Reshaping a minibinder for a JAB domain-containing protein

The target is a JAB domain-containing protein from Burkholderiales.

Target sequence: MKSLEFGVGLWSALMGDLHHRGQGRRESGAFLLGRVTDTAKVVYDWLTYDELDPQSLKYPIVRLDSSAFAHLWEGCATRQLEVVADIHTHPHGPAQSRSDRAYPMIALTGHIALIAPNFARGPVMPKDISFNVYQGEGRWHSYYRSDAAALIKIL

Starting binder: MSDLERLKKESENILKEIKKFLKKAESDSEELEKLKKDYKELKKKFKESLGDPKSLRKVKNKLLELYFRKIQYKLEEEEKEEEER

Modelled complex:
Amino acid sequence: MKSLEFGVGLWSALMGDLHHRGQGRRESGAFLLGRVTDTAKVVYDWLTYDELDPQSLKYPIVRLDSSAFAHLWEGCATRQLEVVADIHTHPHGPAQSRSDRAYPMIALTGHIALIAPNFARGPVMPKDISFNVYQGEGRWHSYYRSDAAALIKIL
Amino acid sequence: MSDLERLKKESENILKEIKKFLKKAESDSEELEKLKKDYKELKKKFKESLGDPKSLRKVKNKLLELYFRKIQYKLEEEEKEEEER
């Protein structure tokens, strides 16, 4: 299982961006873009769901069409990065809902889905996040508190 | 694990999950038939791309997109059922 790594300042910038886009009253989210090494997924950038599709945050569940995916893949190609994780916010606690578990944004075994509590209202620390690793077929391994913090490295 | 090996394994896993969905699907809707056709085409492209990481990455990305279309198909079916009530 690979840790998720953020360079200096990127974690705070991500949380701030997610909170700003949610306006403190709605869920927001992003694909995290990076590179995969033998031991880690290293995040270098992100593309928010509302950047990919301005209408994506109008629904209880994120909706993206083929145009939005085309923008995502173009964004990856231009940056020479790939999707290494996703993140979204919840109004309160960081646990996956039934819908989150049933409908992964990226259906790859080993894919990391993070959930930030409190609409990402700062400060949000790695121990506050749920770290969810997809196992296929709707199954997940979920990590919280100190276990989640051990899997998120801020350099 | 090499980038090529990782991409192969990832693509195979997505193909398995889409196949399982399509085997269980009982509807004869045009959307489901399009999903089936796209699955078959991507499976063929996957086999053709096994030696080239750039091609295989493109196939993996399309498989991820196809998986998401499967989710949207299910969500749209749920919305139609709610409206009919």

All structures here are computed, and each binding outcome is a prediction drawn from a modeled interface, not a measurement.

If E78->M is introduced into the binder's third helix, predicted binding stays about the same. E78 hydrogen-bonds to the target's Y103, whereas methionine finds no steady partner, so that bond seems to contribute little. The starting binder remains the working design.

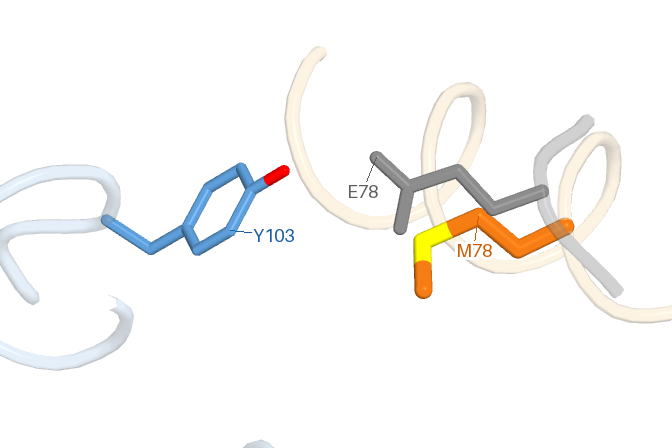
E78->M near target Y103, with the old side chain gray, the new one orange and target residues blue. Throughout, dashed lines are the polar contacts of just the one model drawn; the text follows the consensus of the predictions, so the two can differ.

K60->H, in the same helix, is expected to weaken the complex greatly. K60 forms a salt bridge with E82 on a target strand, and with histidine the binder cannot be placed reliably. Being shorter and mostly neutral, histidine is probably a poor partner for that carboxylate. Lysine stays.

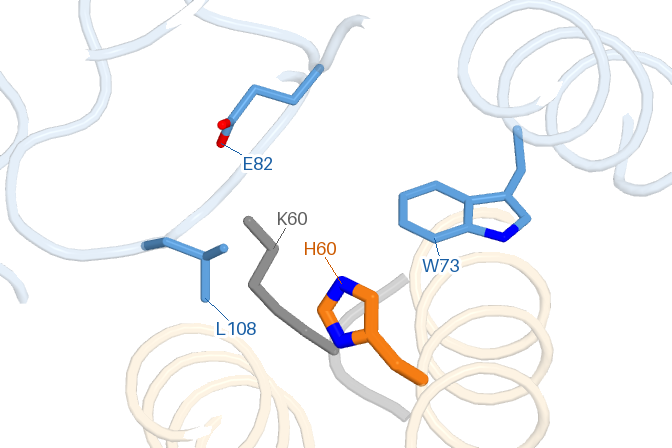
K60->H with target W73, E82 and L108.

Introducing E17->N, K60->L and Q72->W together sharply lowers predicted affinity. E17, in the first helix, hydrogen-bonds to target Y134 and the backbone of E137, while Q72 only grazes target L64 and D65. No dependable binding mode emerges. Removing K60's charge is again a suspect, but the shorter N17 or bulky W72 could also contribute. None is kept.

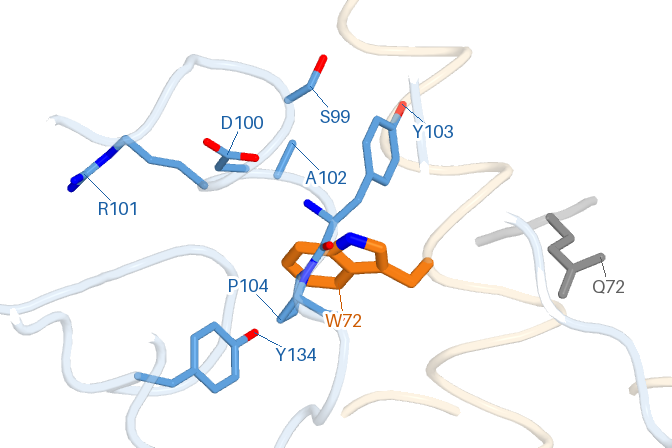
Q72->W laid onto the earlier design's pose, with target S99, D100, R101, A102, Y103, P104 and Y134.

Introduced into the working design, A25->L produces a gain in predicted binding. This loop position has no lasting contact with the target as either alanine or leucine. Elsewhere, binder E76 picks up a salt bridge with target R63. Leucine may help by settling the binder's own fold, though the contacts do not establish that. The swap is carried forward.

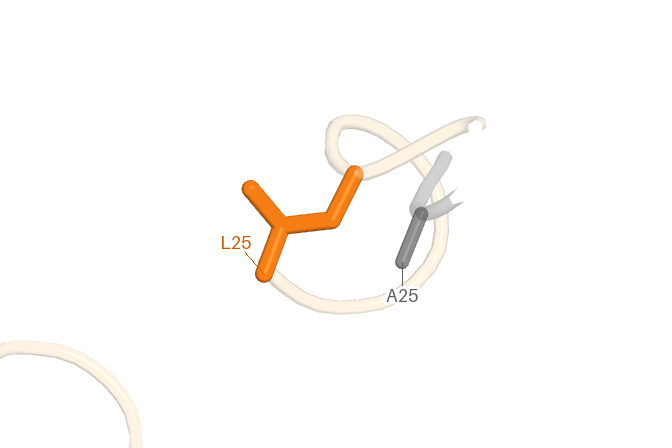
A25->L, with no target residue close enough to be drawn.

With N61->R, E65->T and Y67->S, all in the third helix, predicted binding goes up a long way. Like the asparagine, R61 lies against W73 on a target helix, but it adds a backbone hydrogen bond with that residue. T65 preserves the glutamate's packing on target F69 and hydrogen bond to W73. S67 gives up the tyrosine's packing on target P104 and A107, merely brushing the latter.

Meanwhile, binder L64 gains contact with W73, I71 with P104 and E17 with target E137, although the E76 salt bridge goes. Smaller side chains may let the helix seat better, but no swap can be credited individually. This becomes the working design.

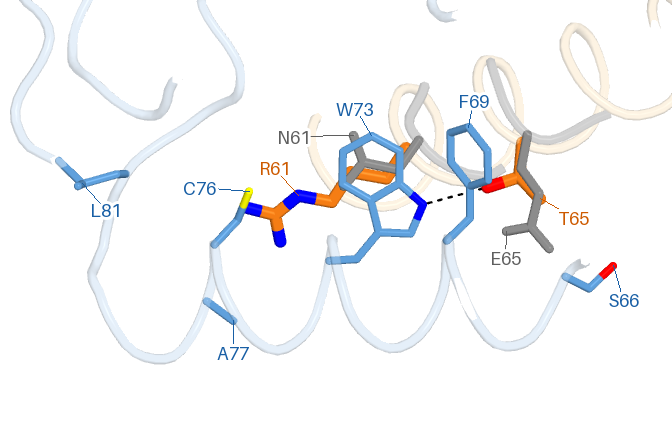
E65->T and N61->R with target S66, F69, W73, C76, A77 and L81.

If L75->E is introduced, binding is predicted to weaken severely. Both side chains rest on target Y103, but glutamate puts a charge against the ring where leucine offers a hydrocarbon surface, probably at a cost in lost hydration. Far away, binder R6 loses its packing on target V36, and E17 its packing on G136 and E137. Leucine stays.

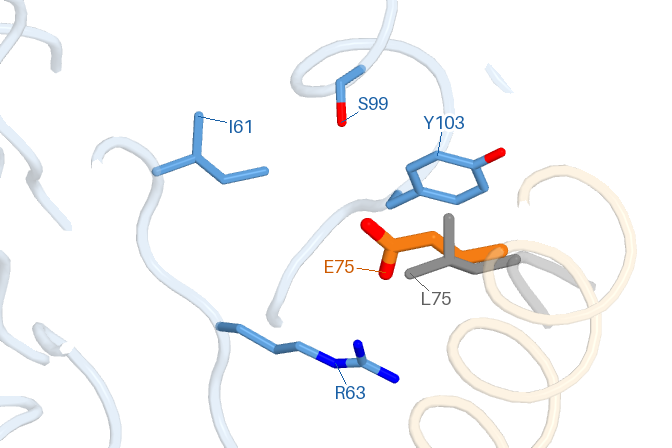
L75->E with target I61, R63, S99 and Y103.

The combination of E10->F, E17->Q and K60->M is expected to leave the complex far weaker. E10 normally lies against target L108, E17 holds the stretch around Y134, and K60 pairs with E82. With all of these acids and the lysine made neutral, the model finds no convincing placement. That fits a need for charge at binder position 60 without isolating it, and the swaps are dropped.

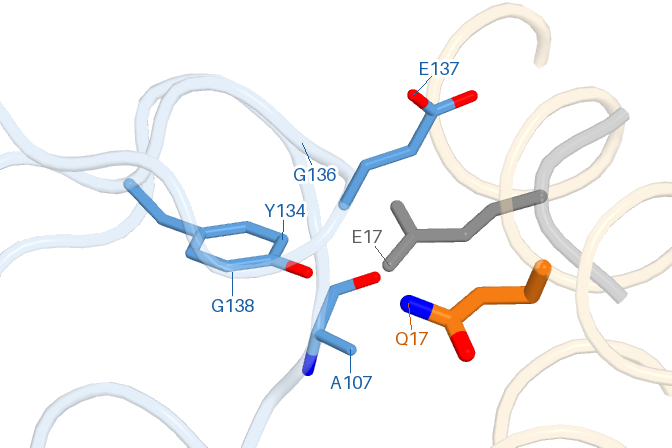
E17->Q laid onto the earlier design's pose, with target A107, Y134, G136, E137 and G138.

Introducing L75->V lowers predicted affinity steeply. Valine still touches target Y103 and adds I61, yet the binder loses K60's salt bridge to E82, R6's packing on V36 and E17's on E137. Hydrophobic character alone is evidently not enough. A shorter side chain, branched near the backbone, may shift how the helix sits. Leucine is retained.

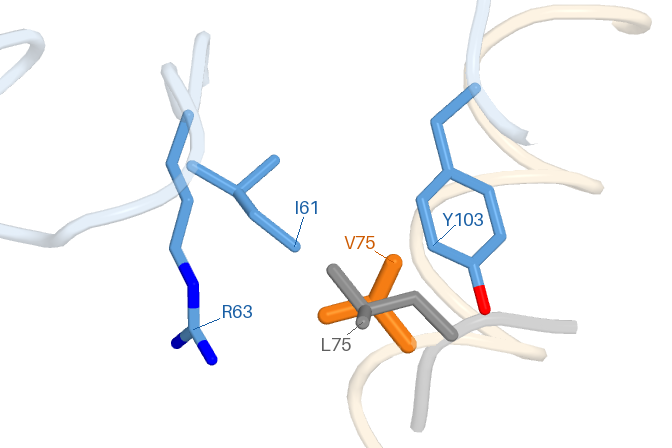
L75->V with target I61, R63 and Y103.

Introduced into the working design, R6->E, I71->V and E79->V produce a large loss in predicted binding. Reversing the charge at binder position 6 removes its salt bridge to target E82 and its packing on V36. V71 keeps target Y103 but no longer reaches P104, and V79 cannot form the glutamate's salt bridge to target R63. K60 also lets go of E82. Each swap gives something up, so the blame cannot be divided, and all are discarded.

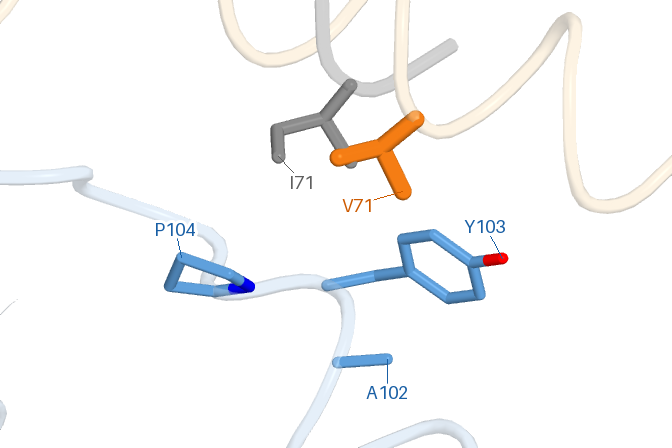
I71->V with target A102, Y103 and P104.

With R61->F, S67->Y and E78->F, predicted binding falls a long way. The aromatic rings replace the arginine on target W73, the small serine beside A107 and the glutamate bonded to Y103, and the complex can no longer be modeled with confidence. Crowding is plausible, but the starting binder accommodates Y67, so that tyrosine is not an automatic culprit. The working design stands.

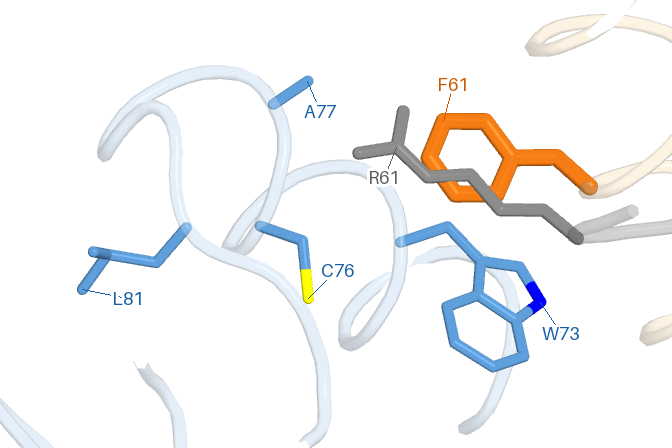
R61->F with target W73, C76, A77 and L81.

If R61->D, F68->L and R69->K are introduced, predicted binding weakens. D61 retains the packing and backbone hydrogen bond with target W73, so these do not require arginine. L68 keeps target F69 and M105 but loses the phenylalanine's contact with target L64. K69 hydrogen-bonds to target S66, which the arginine only skims. Across the interface, binder E17 loses its hold on Y134 and G136. The losses seem to outweigh the gains, and the set is not kept.

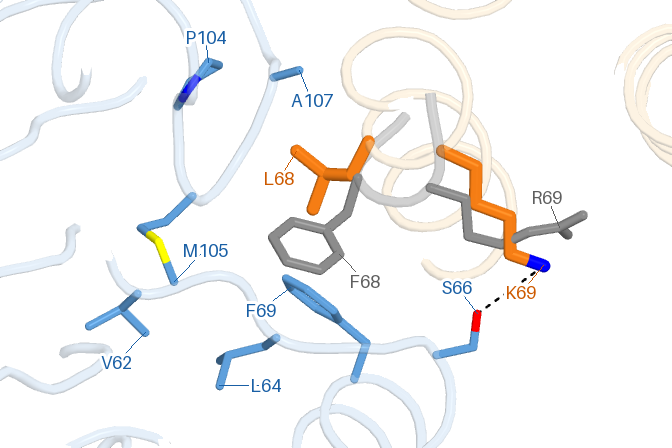
F68->L and R69->K with target V62, L64, S66, F69, P104, M105 and A107.

R69->P is expected to weaken the complex drastically. The arginine has only a glancing contact with target S66, yet with proline no trustworthy docked structure appears. The likely problem is the backbone: proline lacks the amide hydrogen a helix needs, and here it interrupts the helix carrying most of the interface. Arginine stays.

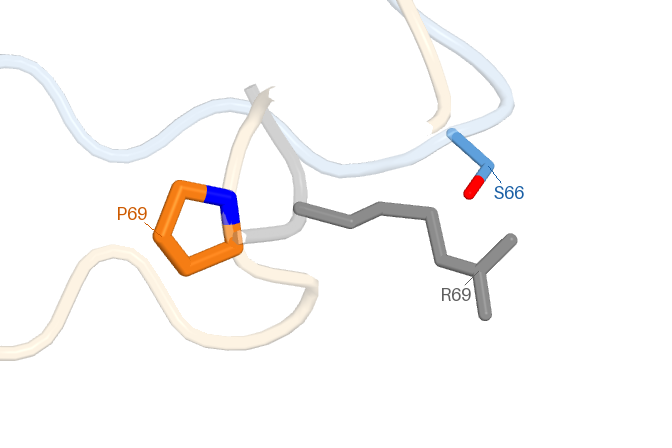
R69->P laid onto the earlier design's pose, with target S66.

Introducing I14->V, E17->Y and L75->M greatly lowers predicted affinity. V14 still packs against target L108, but Y17 trades the glutamate's hydrogen bonds with Y134 and E137 for contact with A107. M75 leaves target Y103 for I61 and R63, and the salt bridge from binder K60 to E82 also disappears. Losing these anchors together probably explains the fall, and none of the swaps is adopted.

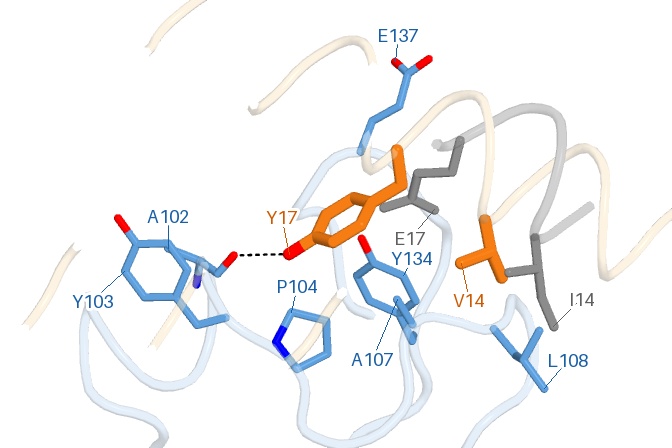
E17->Y and I14->V with target A102, Y103, P104, A107, L108, Y134 and E137.

Introduced into the working design, S67->I produces a large predicted loss in binding. Isoleucine packs against target A107, which serine hardly reaches, but binder K60 loses its salt bridge to E82, R6 its packing on V36 and E17 its packing on E137. Filling this space may push the binder off its seat, which would suggest that the small serine suits the present arrangement. Serine stays.

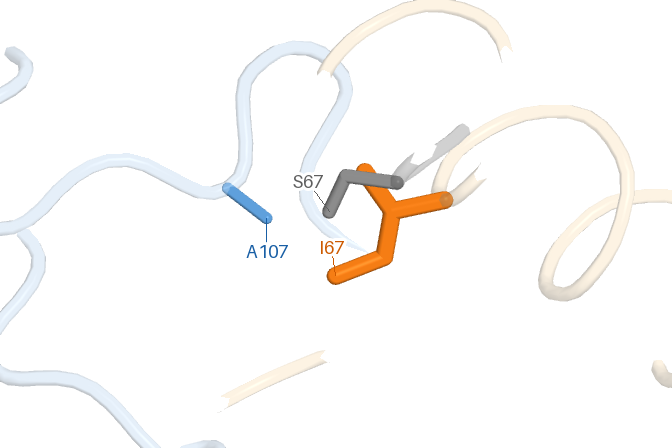
S67->I beside target A107.

With L64->F in the binder, predicted binding goes down. The ring keeps leucine's contact with target W73 and extends to I106 and L108. However, binder E17 loses Y134 and G136, and E10 comes close to the like-charged target E82. The extra bulk appears to buy local packing at the expense of the first helix's position, so leucine is retained.

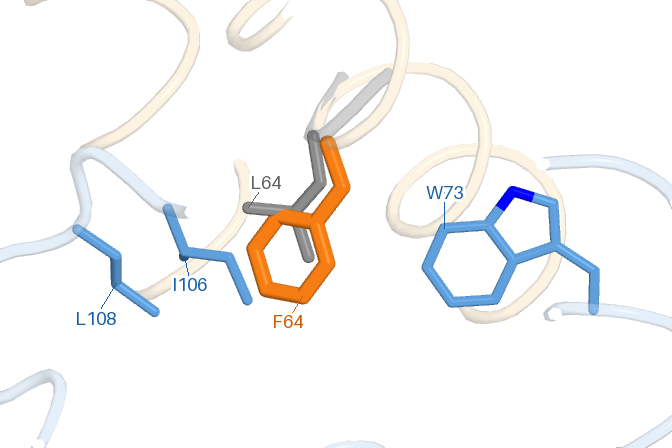
L64->F with target W73, I106 and L108.

If L75->F is introduced, predicted binding stays about the same. Phenylalanine keeps target Y103 and spreads onto P60 and I61. Binder K74 gains a hydrogen bond to the backbone of target A102, while E79 loses its salt bridge to R63. Set beside glutamate and valine, this suggests that the position needs a fairly large hydrophobic group against Y103. With no clear gain, the working design keeps leucine.

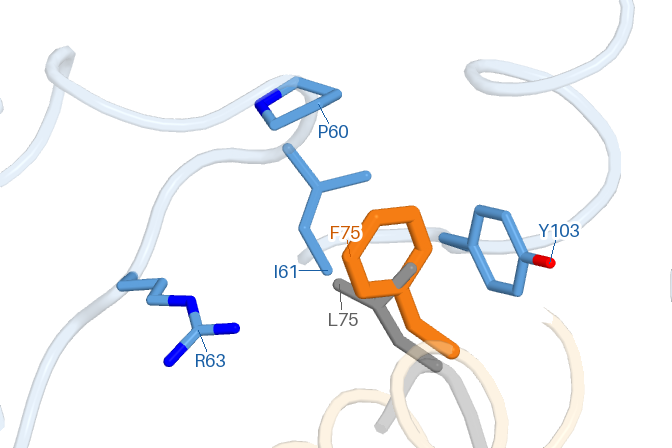
L75->F with target P60, I61, R63 and Y103.

E78->D is expected to strengthen the complex. Aspartate makes the same hydrogen bond to target Y103 as glutamate, so the contacts do not explain the gain. A shorter side chain may be cheaper to hold in place, although the earlier methionine suggests the bond itself is dispensable. The swap is kept.

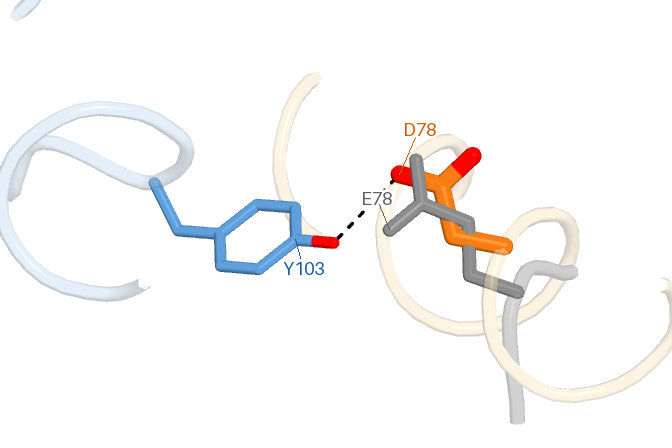
E78->D beside target Y103.

The best design overall carries A25->L, N61->R, E65->T, Y67->S and E78->D. It has a confidently modeled interface and is predicted to bind far better than the starting binder.

Its sequence: MSDLERLKKESENILKEIKKFLKKLESDSEELEKLKKDYKELKKKFKESLGDPKSLRKVKRKLLTLSFRKIQYKLEEDEKEEEER

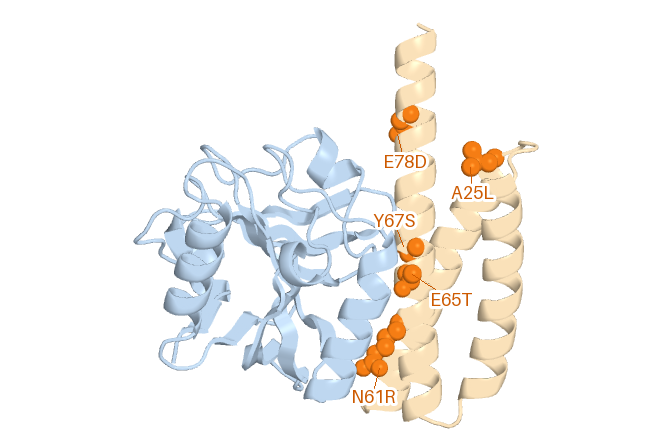
The whole final complex, with the target pale blue, the binder pale orange and side chains that differ from the start as orange spheres.

For this target, the predictions favor a hydrophobic helix face held by polar anchors. Binder R6, R57 and K60 supply positive charge around target E82, with the clearest evidence for lysine at 60. In the first helix, E10 and I14 cover target L108, and E17 hydrogen-bonds to Y134 and the E137 backbone, although E17 is never changed on its own.

Along the third helix, the favored set is R61, L64 and T65 around target W73, F68 against target F69 and M105, and a small serine at 67. Target Y103 is best met by binder I71, leucine or phenylalanine at 75, and aspartate at 78. Away from the interface, leucine is preferred to alanine at 25.

The predictions argue against removing the charge at binder position 60, added bulk at 64, isoleucine at 67, proline at 69, and glutamate or valine at 75. Extra local packing is a poor guide here, since it repeatedly comes with the loss of anchors at target E82 or Y134.